The target is the SH3 domain-binding glutamic acid-rich protein from Autobranchia, the group that includes mussels and oysters, and its sequence, which may be one domain of the protein, reads: MVIKVYISSVTGNSKMRKQQQHVQSTLESFKIDFENIDISCPNNEEDKKFMRANSKTPEGSTVPLPPQIFNEEEYCGDYEDFDLNVEDNLLYEFLKMAPQKKTSEASVTVTGEKPVEEGNENKEESKGEEGGETTE

The site poses a mixed chemical problem. One loop of the target, V10 to N13, offers a greasy valine, a small glycine and polar groups side by side. A second loop, G60 to L65, pairs polar S61 and T62 with oily V63 and L65. Around them stand helices carrying the basic residues K15, R17, K48 and R52, with acidic E45 among them. A binder has to decide, position by position, where to offer grease, where charge, and where simply a good fit. The structures here are computed, and every effect on binding is a model's reasonable guess, not a laboratory measurement.

The binder is a 74-residue minibinder, and its starting sequence is: SKKKKKKEEEEYNEEDDENYDPEGVRMLLNVQAKKYGLPRDFKDRKSILRVLNIFKEDVFDPDLKYLKKYLLSQ

In silico complex, binder last:
């Protein structure tokens, strides 16, 4: 699973440049590994064609514009999609990353359980690793 | 100091000025002209339009629009 961010390092559009940097910084802050693919690089001609053929074109535009985010070969979205999903705490879903084994973060904190004595009690020590790091 | 060019925020109008980066366009022009073996200085509008049509193969909106703006403003 490799997140790929298609960018163009040679552009006369400062907005595009800033958006590309924002995607990169955000992924870094979430500690998500990703690969930059610079479509302005001659060696990446095939990648440029792939991005153009597989990315959506925003309304009001005639072509897909970097940045475009893919998970391997599966299209995730453009900058607007990325930004909205980060804002909504849906970045991993947006990136189509495989669910972690314990992704049932399903907040069951309300259902028929004793009053959240300390939150962790839900159960967490399913593996006996929770104790030390979540409590302060 | 004296670089309080404060109007950057006031003059913005989401137009080409906000996103148009002529230094970046010049770099892009250099790359494209070198790729096709073309000059970077053009004498007339017809030559500019013809070259832009050639660049269309590699360069797409908005950079193509900015290249056109840059070349016609010479």
């Amino acid at each position: 699973m490799v997140i790929k961010v298609y960018i163009s390092s040679v552009t006369g559009n400062s907005k595009m440049r800033k958006q590309q940097q924002h995607v990169q910084s955000t992924l870094e802050s979430f500690k998500i590994d990703f690969e930059n693919i610079d479509i302005s690089c001659p060696n990446n001609e095939e990648d440029k064609k792939f991005m153009r053929a597989n990315s959506k074109t925003p309304e009001g535009s005639t072509v897909p514009l970097p940045p475009q985010i893919f998970n391997e070969e599966e299209y995730c979205g453009d900058y607007e999609d990325f930004d909205l999903n980060v804002e909504d705490n849906l970045l991993y879903e947006f990136l189509k990353m495989a669910p972690q084994k314990k992704t049932s973060e399903a907040s069951v904190t309300v259902t028929g359980e004793k009053p959240v004595e300390e939150g962790n009690e839900n159960k967490e020590e399913s593996k006996g690793e929770e104790g030390g790091e979540t409590t302060e | 100091s004296k670089k309080k060019k404060k109007k950057e925020e006031e003059e913005y109008n989401e137009e080409d000025d906000e996103n148009y980066d002529p230094e970046g366009v010049r770099m892009l022009l250099n790359v494209q002209a070198k790729k096709y073996g073309l000059p970077r200085d053009f004498k007339d509008r017809k030559s500019i339009l013809r070259v832009l049509n050639i660049f269309k193969e590699d360069v797409f909106d908005p950079d193509l629009k900015y290249l056109k703006k840059y070349l016609l403003s010479q």

Begin with K5, in a loop near the start of the binder. Its side chain has no steady contact with the target. The mutation K5L replaces a long, positively charged side chain with a greasy one. State whether K5L is favourable or unfavourable for binding.

Neither; it is predicted to be neutral, and the best design so far stays as it was. L5 finds no steady contact either. A side chain that doesn't meet the target probably has little direct say in binding.

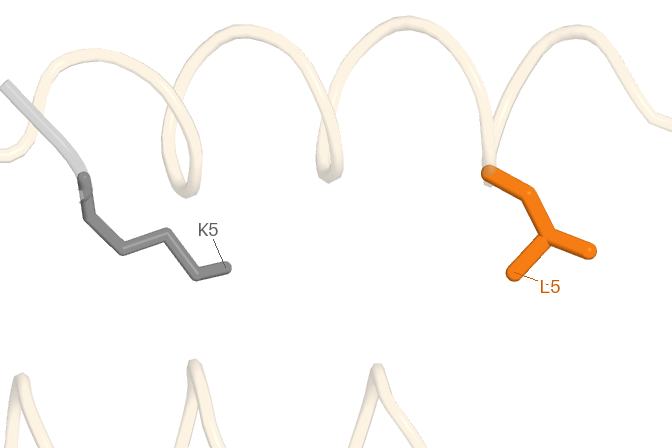
Close-up of K5L, with the old side chain in gray and the new one in orange; no target residue is close enough to be drawn. Dashes in these pictures mark polar contacts in a single prediction; the text goes by what most predictions agree on, which may be fewer bonds.

Y66 sits on the binder's helix 4, where its ring packs against the target's G12 and N13. The mutation Y66E puts a shorter, negatively charged side chain there. Should Y66E go into the affinity-maturation round?

No; it is predicted to undermine binding by a large margin, so Y66 stays. The model doesn't settle on a trustworthy placement for this variant, so no new contacts can be read. The likely loss is the broad aromatic surface that covered G12 and N13.

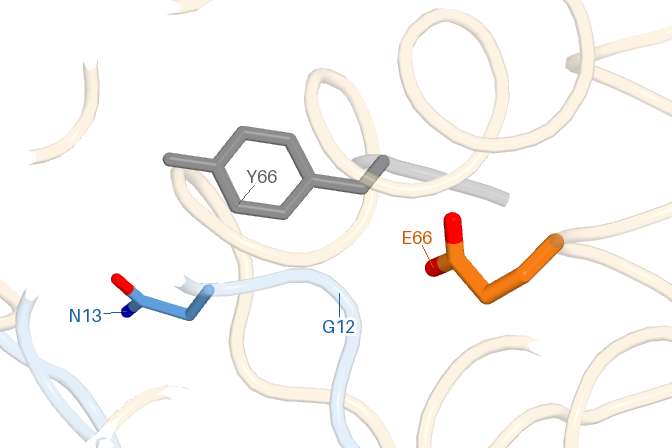
Close-up of Y66E, with the target's G12 and N13 drawn.

Keep the same position and the same two target neighbours, G12 and N13, but now try Y66I, which is greasy like part of tyrosine yet has no ring. Is binding to the target diminished in the Y66I variant?

Yes, plainly diminished, by prediction, though less severely than with glutamate. The variant isn't carried forward. Its pose is again uncertain. Grease alone doesn't seem to replace the ring.

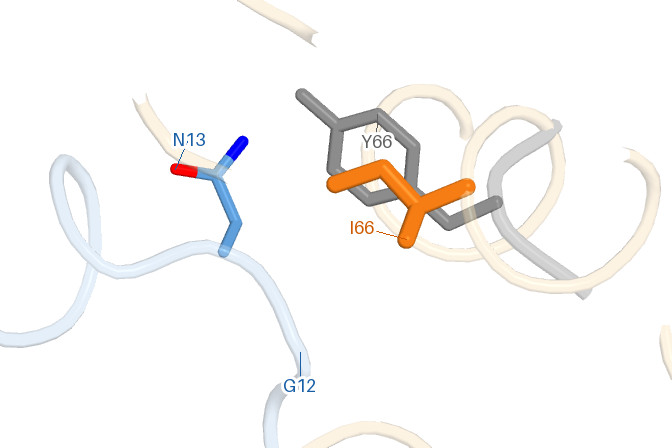
Close-up of Y66I, with the target's G12 and N13 drawn.

Now consider Y66Q, which removes the same ring from G12 and N13 and offers a polar, uncharged side chain. State whether Y66Q is favourable or unfavourable for binding.

Unfavourable, and strongly so, in the model's estimate; Y66 stays. No dependable pose emerges here either. Since glutamine carries no charge, the penalty at this position can't be blamed on negative charge alone. Losing the aromatic ring is the simpler inference.

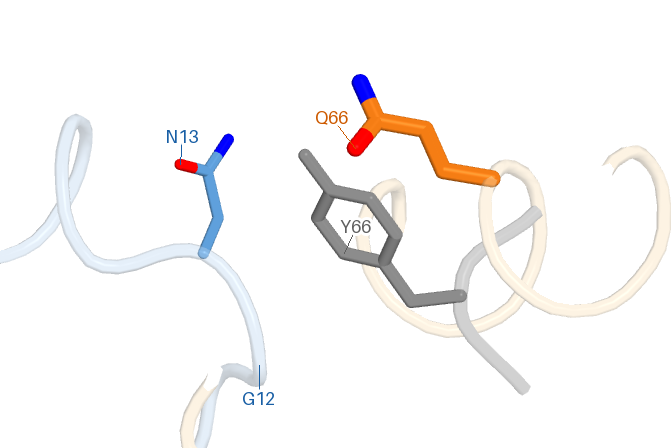
Close-up of Y66Q, with the target's G12 and N13 drawn.

One turn earlier on helix 4 is D63. Its side chain hydrogen-bonds to the target's T11 and to the backbone of G12, and it also packs against T11. The mutation D63Y exchanges this small acid for a large aromatic residue. Should D63Y go into the affinity-maturation round?

No; it is predicted to undermine binding plainly, and D63 is kept. The variant's pose is too uncertain to show what Y63 touches. A bulky ring is probably a poor stand-in for a compact acid that fits beside T11 and G12.

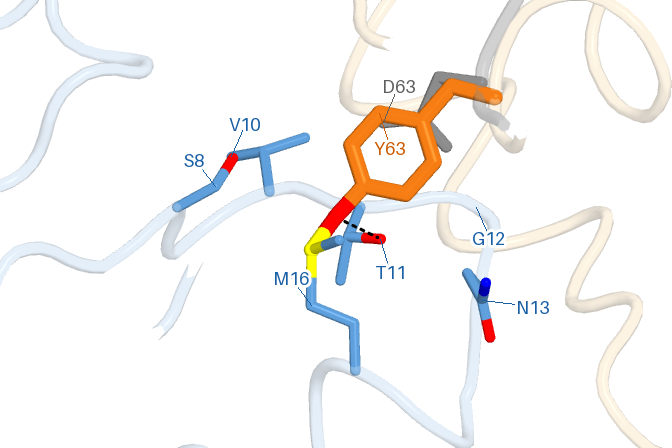
Close-up of D63Y, with the target's S8, V10, T11, G12, N13 and M16 drawn.

N19, on helix 1, forms hydrogen bonds to the target's S14 through its own backbone and packs on K15. The mutation N19D keeps the side chain's size nearly constant but adds a negative charge. Is binding to the target diminished in the N19D variant?

No, it is predicted to be undiminished, but it isn't enhanced either, so the best design so far is unchanged. D19 keeps every contact that N19 had. That makes sense if the backbone does most of the work here, because the mutation leaves the backbone's hydrogen-bonding groups in place.

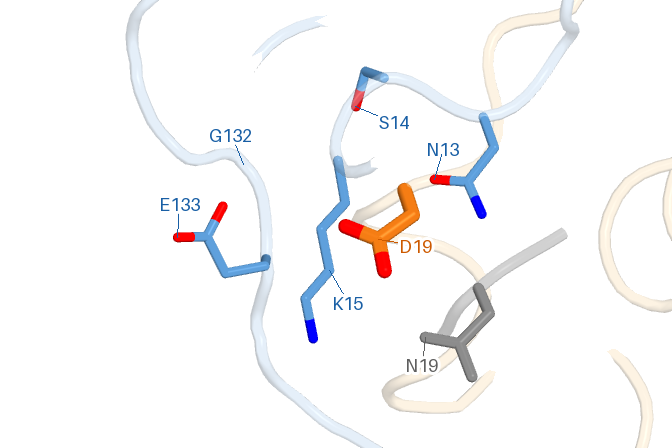
Close-up of N19D, with the target's N13, S14, K15, G132 and E133 drawn.

F60 lies in the loop just before helix 4 and packs on the target's V63. The mutation F60V keeps the position greasy but makes it much smaller. State whether F60V is favourable or unfavourable for binding.

Unfavourable, by a wide predicted margin; F60 stays for now. The model gives no reliable pose, so the contacts can't explain the result directly. One plausible reason is that valine is too small to cover the surface that phenylalanine reached.

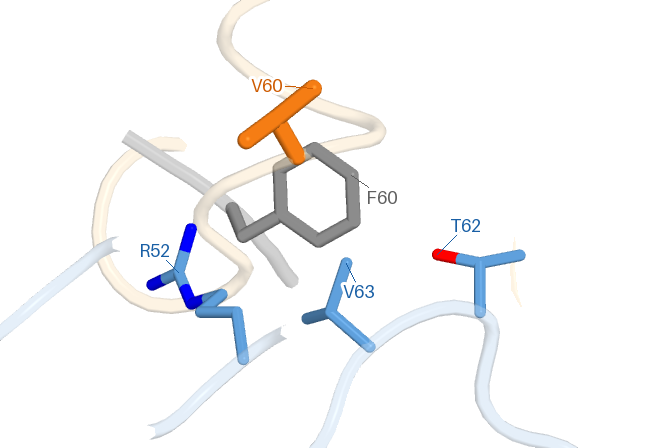
Close-up of F60V, with the target's R52, T62 and V63 drawn.

P62, near the start of helix 4, packs on the target's N13 and L65. The mutation P62I swaps the rigid proline ring for a flexible, greasy side chain. Should P62I go into the affinity-maturation round?

Yes; it is predicted to boost binding greatly, and this variant becomes the best design so far. I62 still packs on N13 but no longer on L65. Elsewhere, the binder's E15 gains a salt bridge with the target's K15, and F60 now packs on S8. These gains may contribute, but the contacts at position 62 itself don't explain so large an improvement.

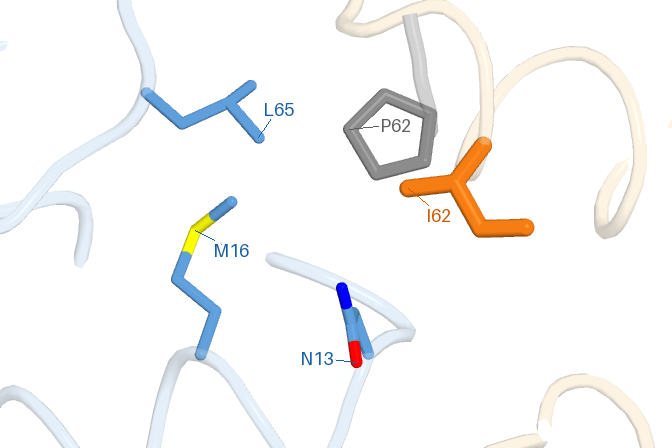
Close-up of P62I, with the target's N13, M16 and L65 drawn.

With I62 in place, return to D63, which still bonds to T11 and the backbone of G12. The mutation D63E keeps the acid but lengthens its side chain. Is binding to the target diminished in the D63E variant?

Yes, plainly diminished, according to the prediction, so D63 remains. E63 makes the same contacts as D63 did. The differences lie elsewhere: the E15 salt bridge with K15 and the F60 contact with S8 both disappear. The extra length may disturb the fit around it, though the contacts only hint at this.

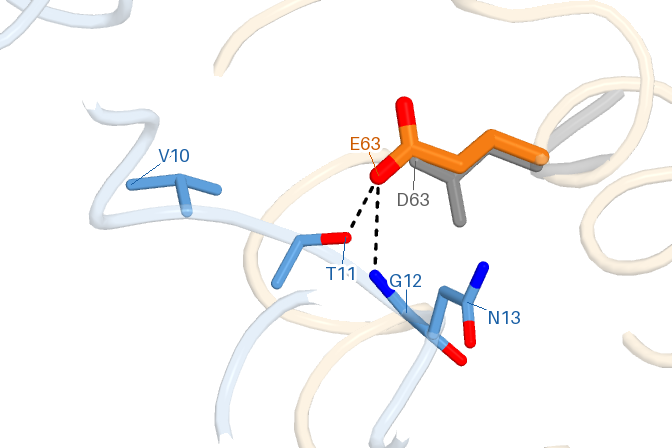
Close-up of D63E in the design carrying I62, with the target's V10, T11, G12 and N13 drawn.

K5 can also be tested again in this improved background, where it still has no steady contact with the target. State whether K5L is now favourable or unfavourable for binding.

Neither; it again looks neutral in the model, and K5 is kept. L5 gains no steady contact. The position appears to be a bystander in both backgrounds.

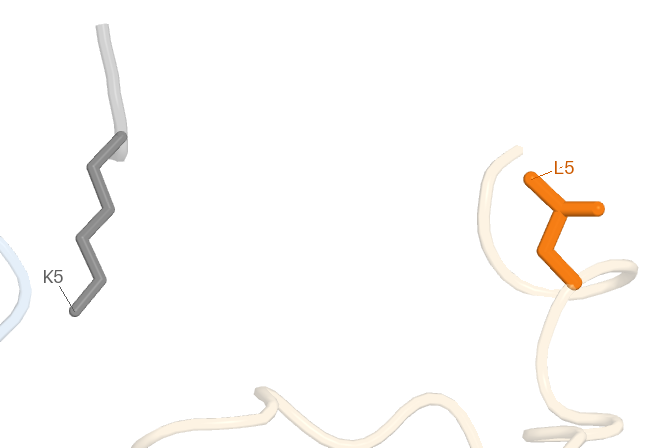
Close-up of K5L in the design carrying I62, with no target residue close enough to be drawn.

L28, on helix 2, packs on the target's V10, one greasy side chain against another. The mutation L28F stays greasy but brings in a larger, flat ring. Should L28F go into the affinity-maturation round?

No; it is predicted to undermine binding severely, and L28 stays. F28 makes only slight contact with V10. Although K35 gains a salt bridge with the target's E45, D58 comes close to that same acid, and F60, I62 and D63 lose packing contacts. The ring is probably the wrong size or shape for this spot, despite being greasy.

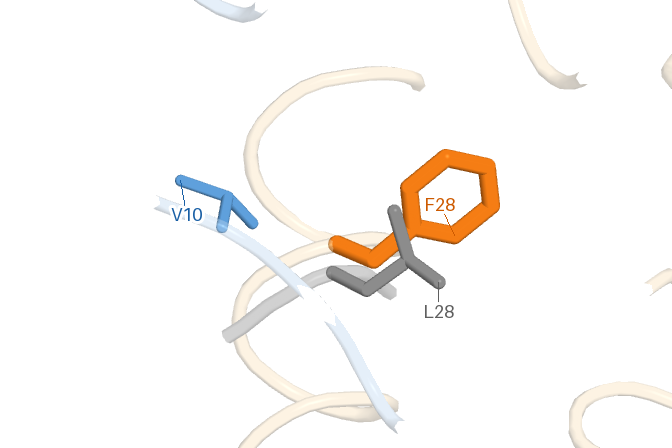
Close-up of L28F, with the target's V10 drawn.

Y66 still packs on G12 and N13 in the design carrying I62. Try the mutation Y66Q again in this background. Is binding to the target diminished in the Y66Q variant?

Yes, greatly diminished, by prediction, and the variant is set aside. This time the contacts can be read: Q66 only grazes G12 and N13, and F60 loses its packing on S8. The smaller, ringless side chain likely leaves that part of the target poorly covered.

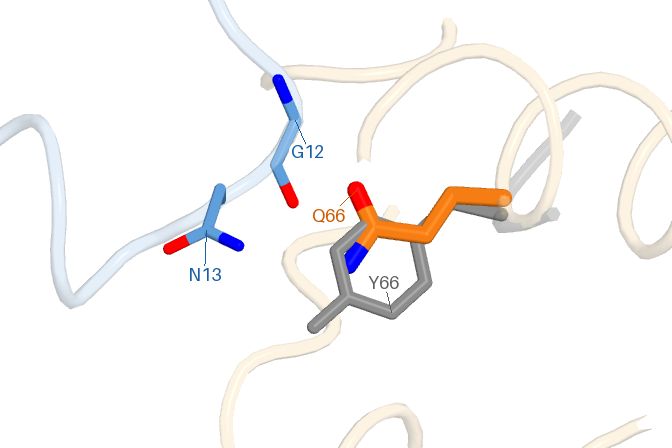
Close-up of Y66Q in the design carrying I62, with the target's G12 and N13 drawn.

D61, at the start of helix 4, hydrogen-bonds to the target's T62, at both its side chain and its backbone, and packs against it. The mutation D61L replaces the acid with a greasy side chain of similar size. State whether D61L is favourable or unfavourable for binding.

Unfavourable, and by a large margin in the model; D61 stays. The whole pose shifts, and L61 packs on I39 instead. K35 gains a salt bridge with E45, but E15 loses its bridge with K15, and F60 loses contacts with S8 and M16. Leucine can't replace the acid's hydrogen bonds, which probably help hold the original pose.

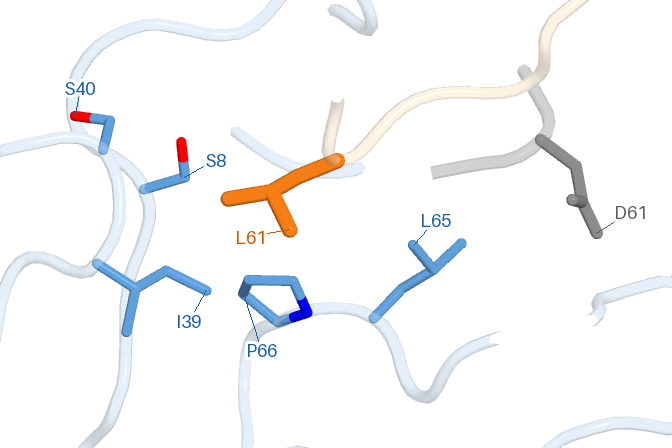
Close-up of D61L, with the target's S8, I39, S40, L65 and P66 drawn.

In the design carrying I62, F60 packs broadly on the target's S8, M16, V63, L65 and P66. The mutation F60D gives up that large greasy ring for a small, negatively charged side chain. Should F60D go into the affinity-maturation round?

Yes; it is predicted to give binding a plain boost, and the variant carrying both I62 and D60 becomes the best design so far. D60 keeps only the contact with L65, and the E15 salt bridge with K15 is lost. Nearby, however, D58 gains a salt bridge with K48 and a backbone hydrogen bond to R52. An acid may simply suit this basic neighbourhood, something valine couldn't offer.

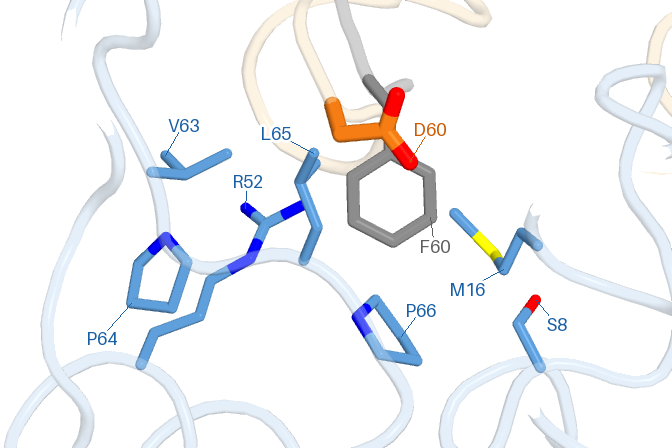
Close-up of F60D, with the target's S8, M16, R52, V63, P64, L65 and P66 drawn.

Now that D60 is in place, try D63E once more. D63 still bonds to T11 and the backbone of G12. Is binding to the target diminished in the D63E variant?

No, it is predicted to be undiminished, though with no gain to carry forward, so D63 remains. E63 again reproduces the old contacts. The two contacts that vanished with this mutation earlier are already absent from this background, which may be why the longer acid now costs nothing.

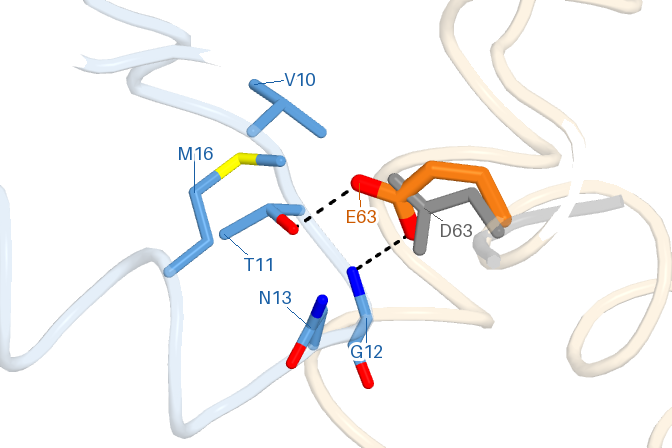
Close-up of D63E in the design carrying I62 and D60, with the target's V10, T11, G12, N13 and M16 drawn.

G24, on helix 2, has no side chain beyond a hydrogen and comes only lightly into contact with the target's T11, G12 and R17. The mutation G24Y places a large aromatic side chain there. State whether G24Y is favourable or unfavourable for binding.

Unfavourable, strongly so by prediction, and G24 is kept. No trustworthy pose appears, so the new contacts are unknown. The likely problem is bulk, in a place where the two chains already run close together.

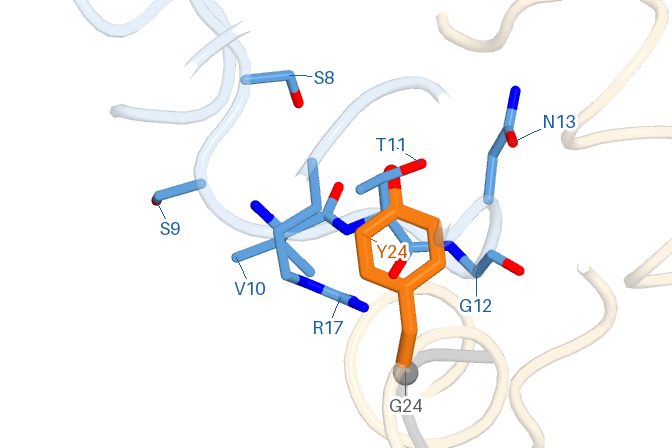
Close-up of G24Y, with the target's S8, S9, V10, T11, G12, N13 and R17 drawn.

The overall best is therefore the starting design with two mutations, P62I and F60D, and it is predicted to bind far better than the start. Its full sequence is: SKKKKKKEEEEYNEEDDENYDPEGVRMLLNVQAKKYGLPRDFKDRKSILRVLNIFKEDVDDIDLKYLKKYLLSQ

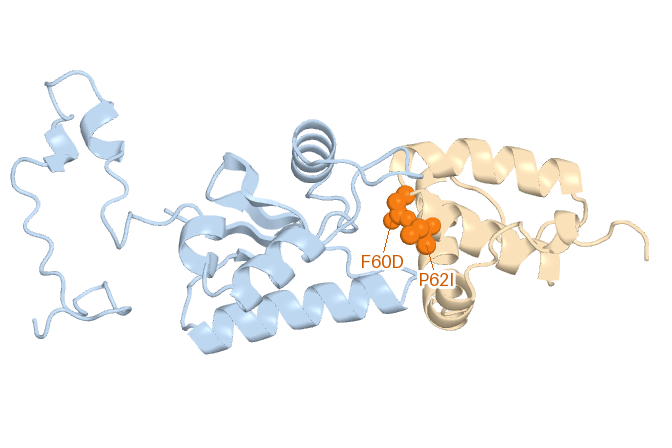
The whole final complex, with the target in pale blue, the binder in pale orange, and the side chains that differ from the start as orange spheres.

What, then, does this target want from a binder? Against the loop from V10 to N13, the predictions favor an aromatic residue at 66, since glutamate, glutamine and isoleucine all fare worse than tyrosine. They favor a compact acid at 63 to bond with T11 and G12; glutamate is tolerated only in the later background, and tyrosine is disfavored. They favor leucine over phenylalanine against V10 at 28, and glycine over tyrosine at 24.

Against the second loop, they favor an acid at 61 to bond with T62, and isoleucine over proline at 62. At 60, aspartate beats phenylalanine once I62 is present, while valine fails in the original background; because the backgrounds differ, aspartate and valine aren't directly compared. N19 seems to work mainly through its backbone, so aspartate serves equally well there, and K5 seems free to vary. D21, which bonds to G12 and forms a salt bridge with R17, looks useful but is never tested. The choices to avoid are bulk where the chains run close, grease in place of a bonding acid, and the loss of the ring over G12 and N13.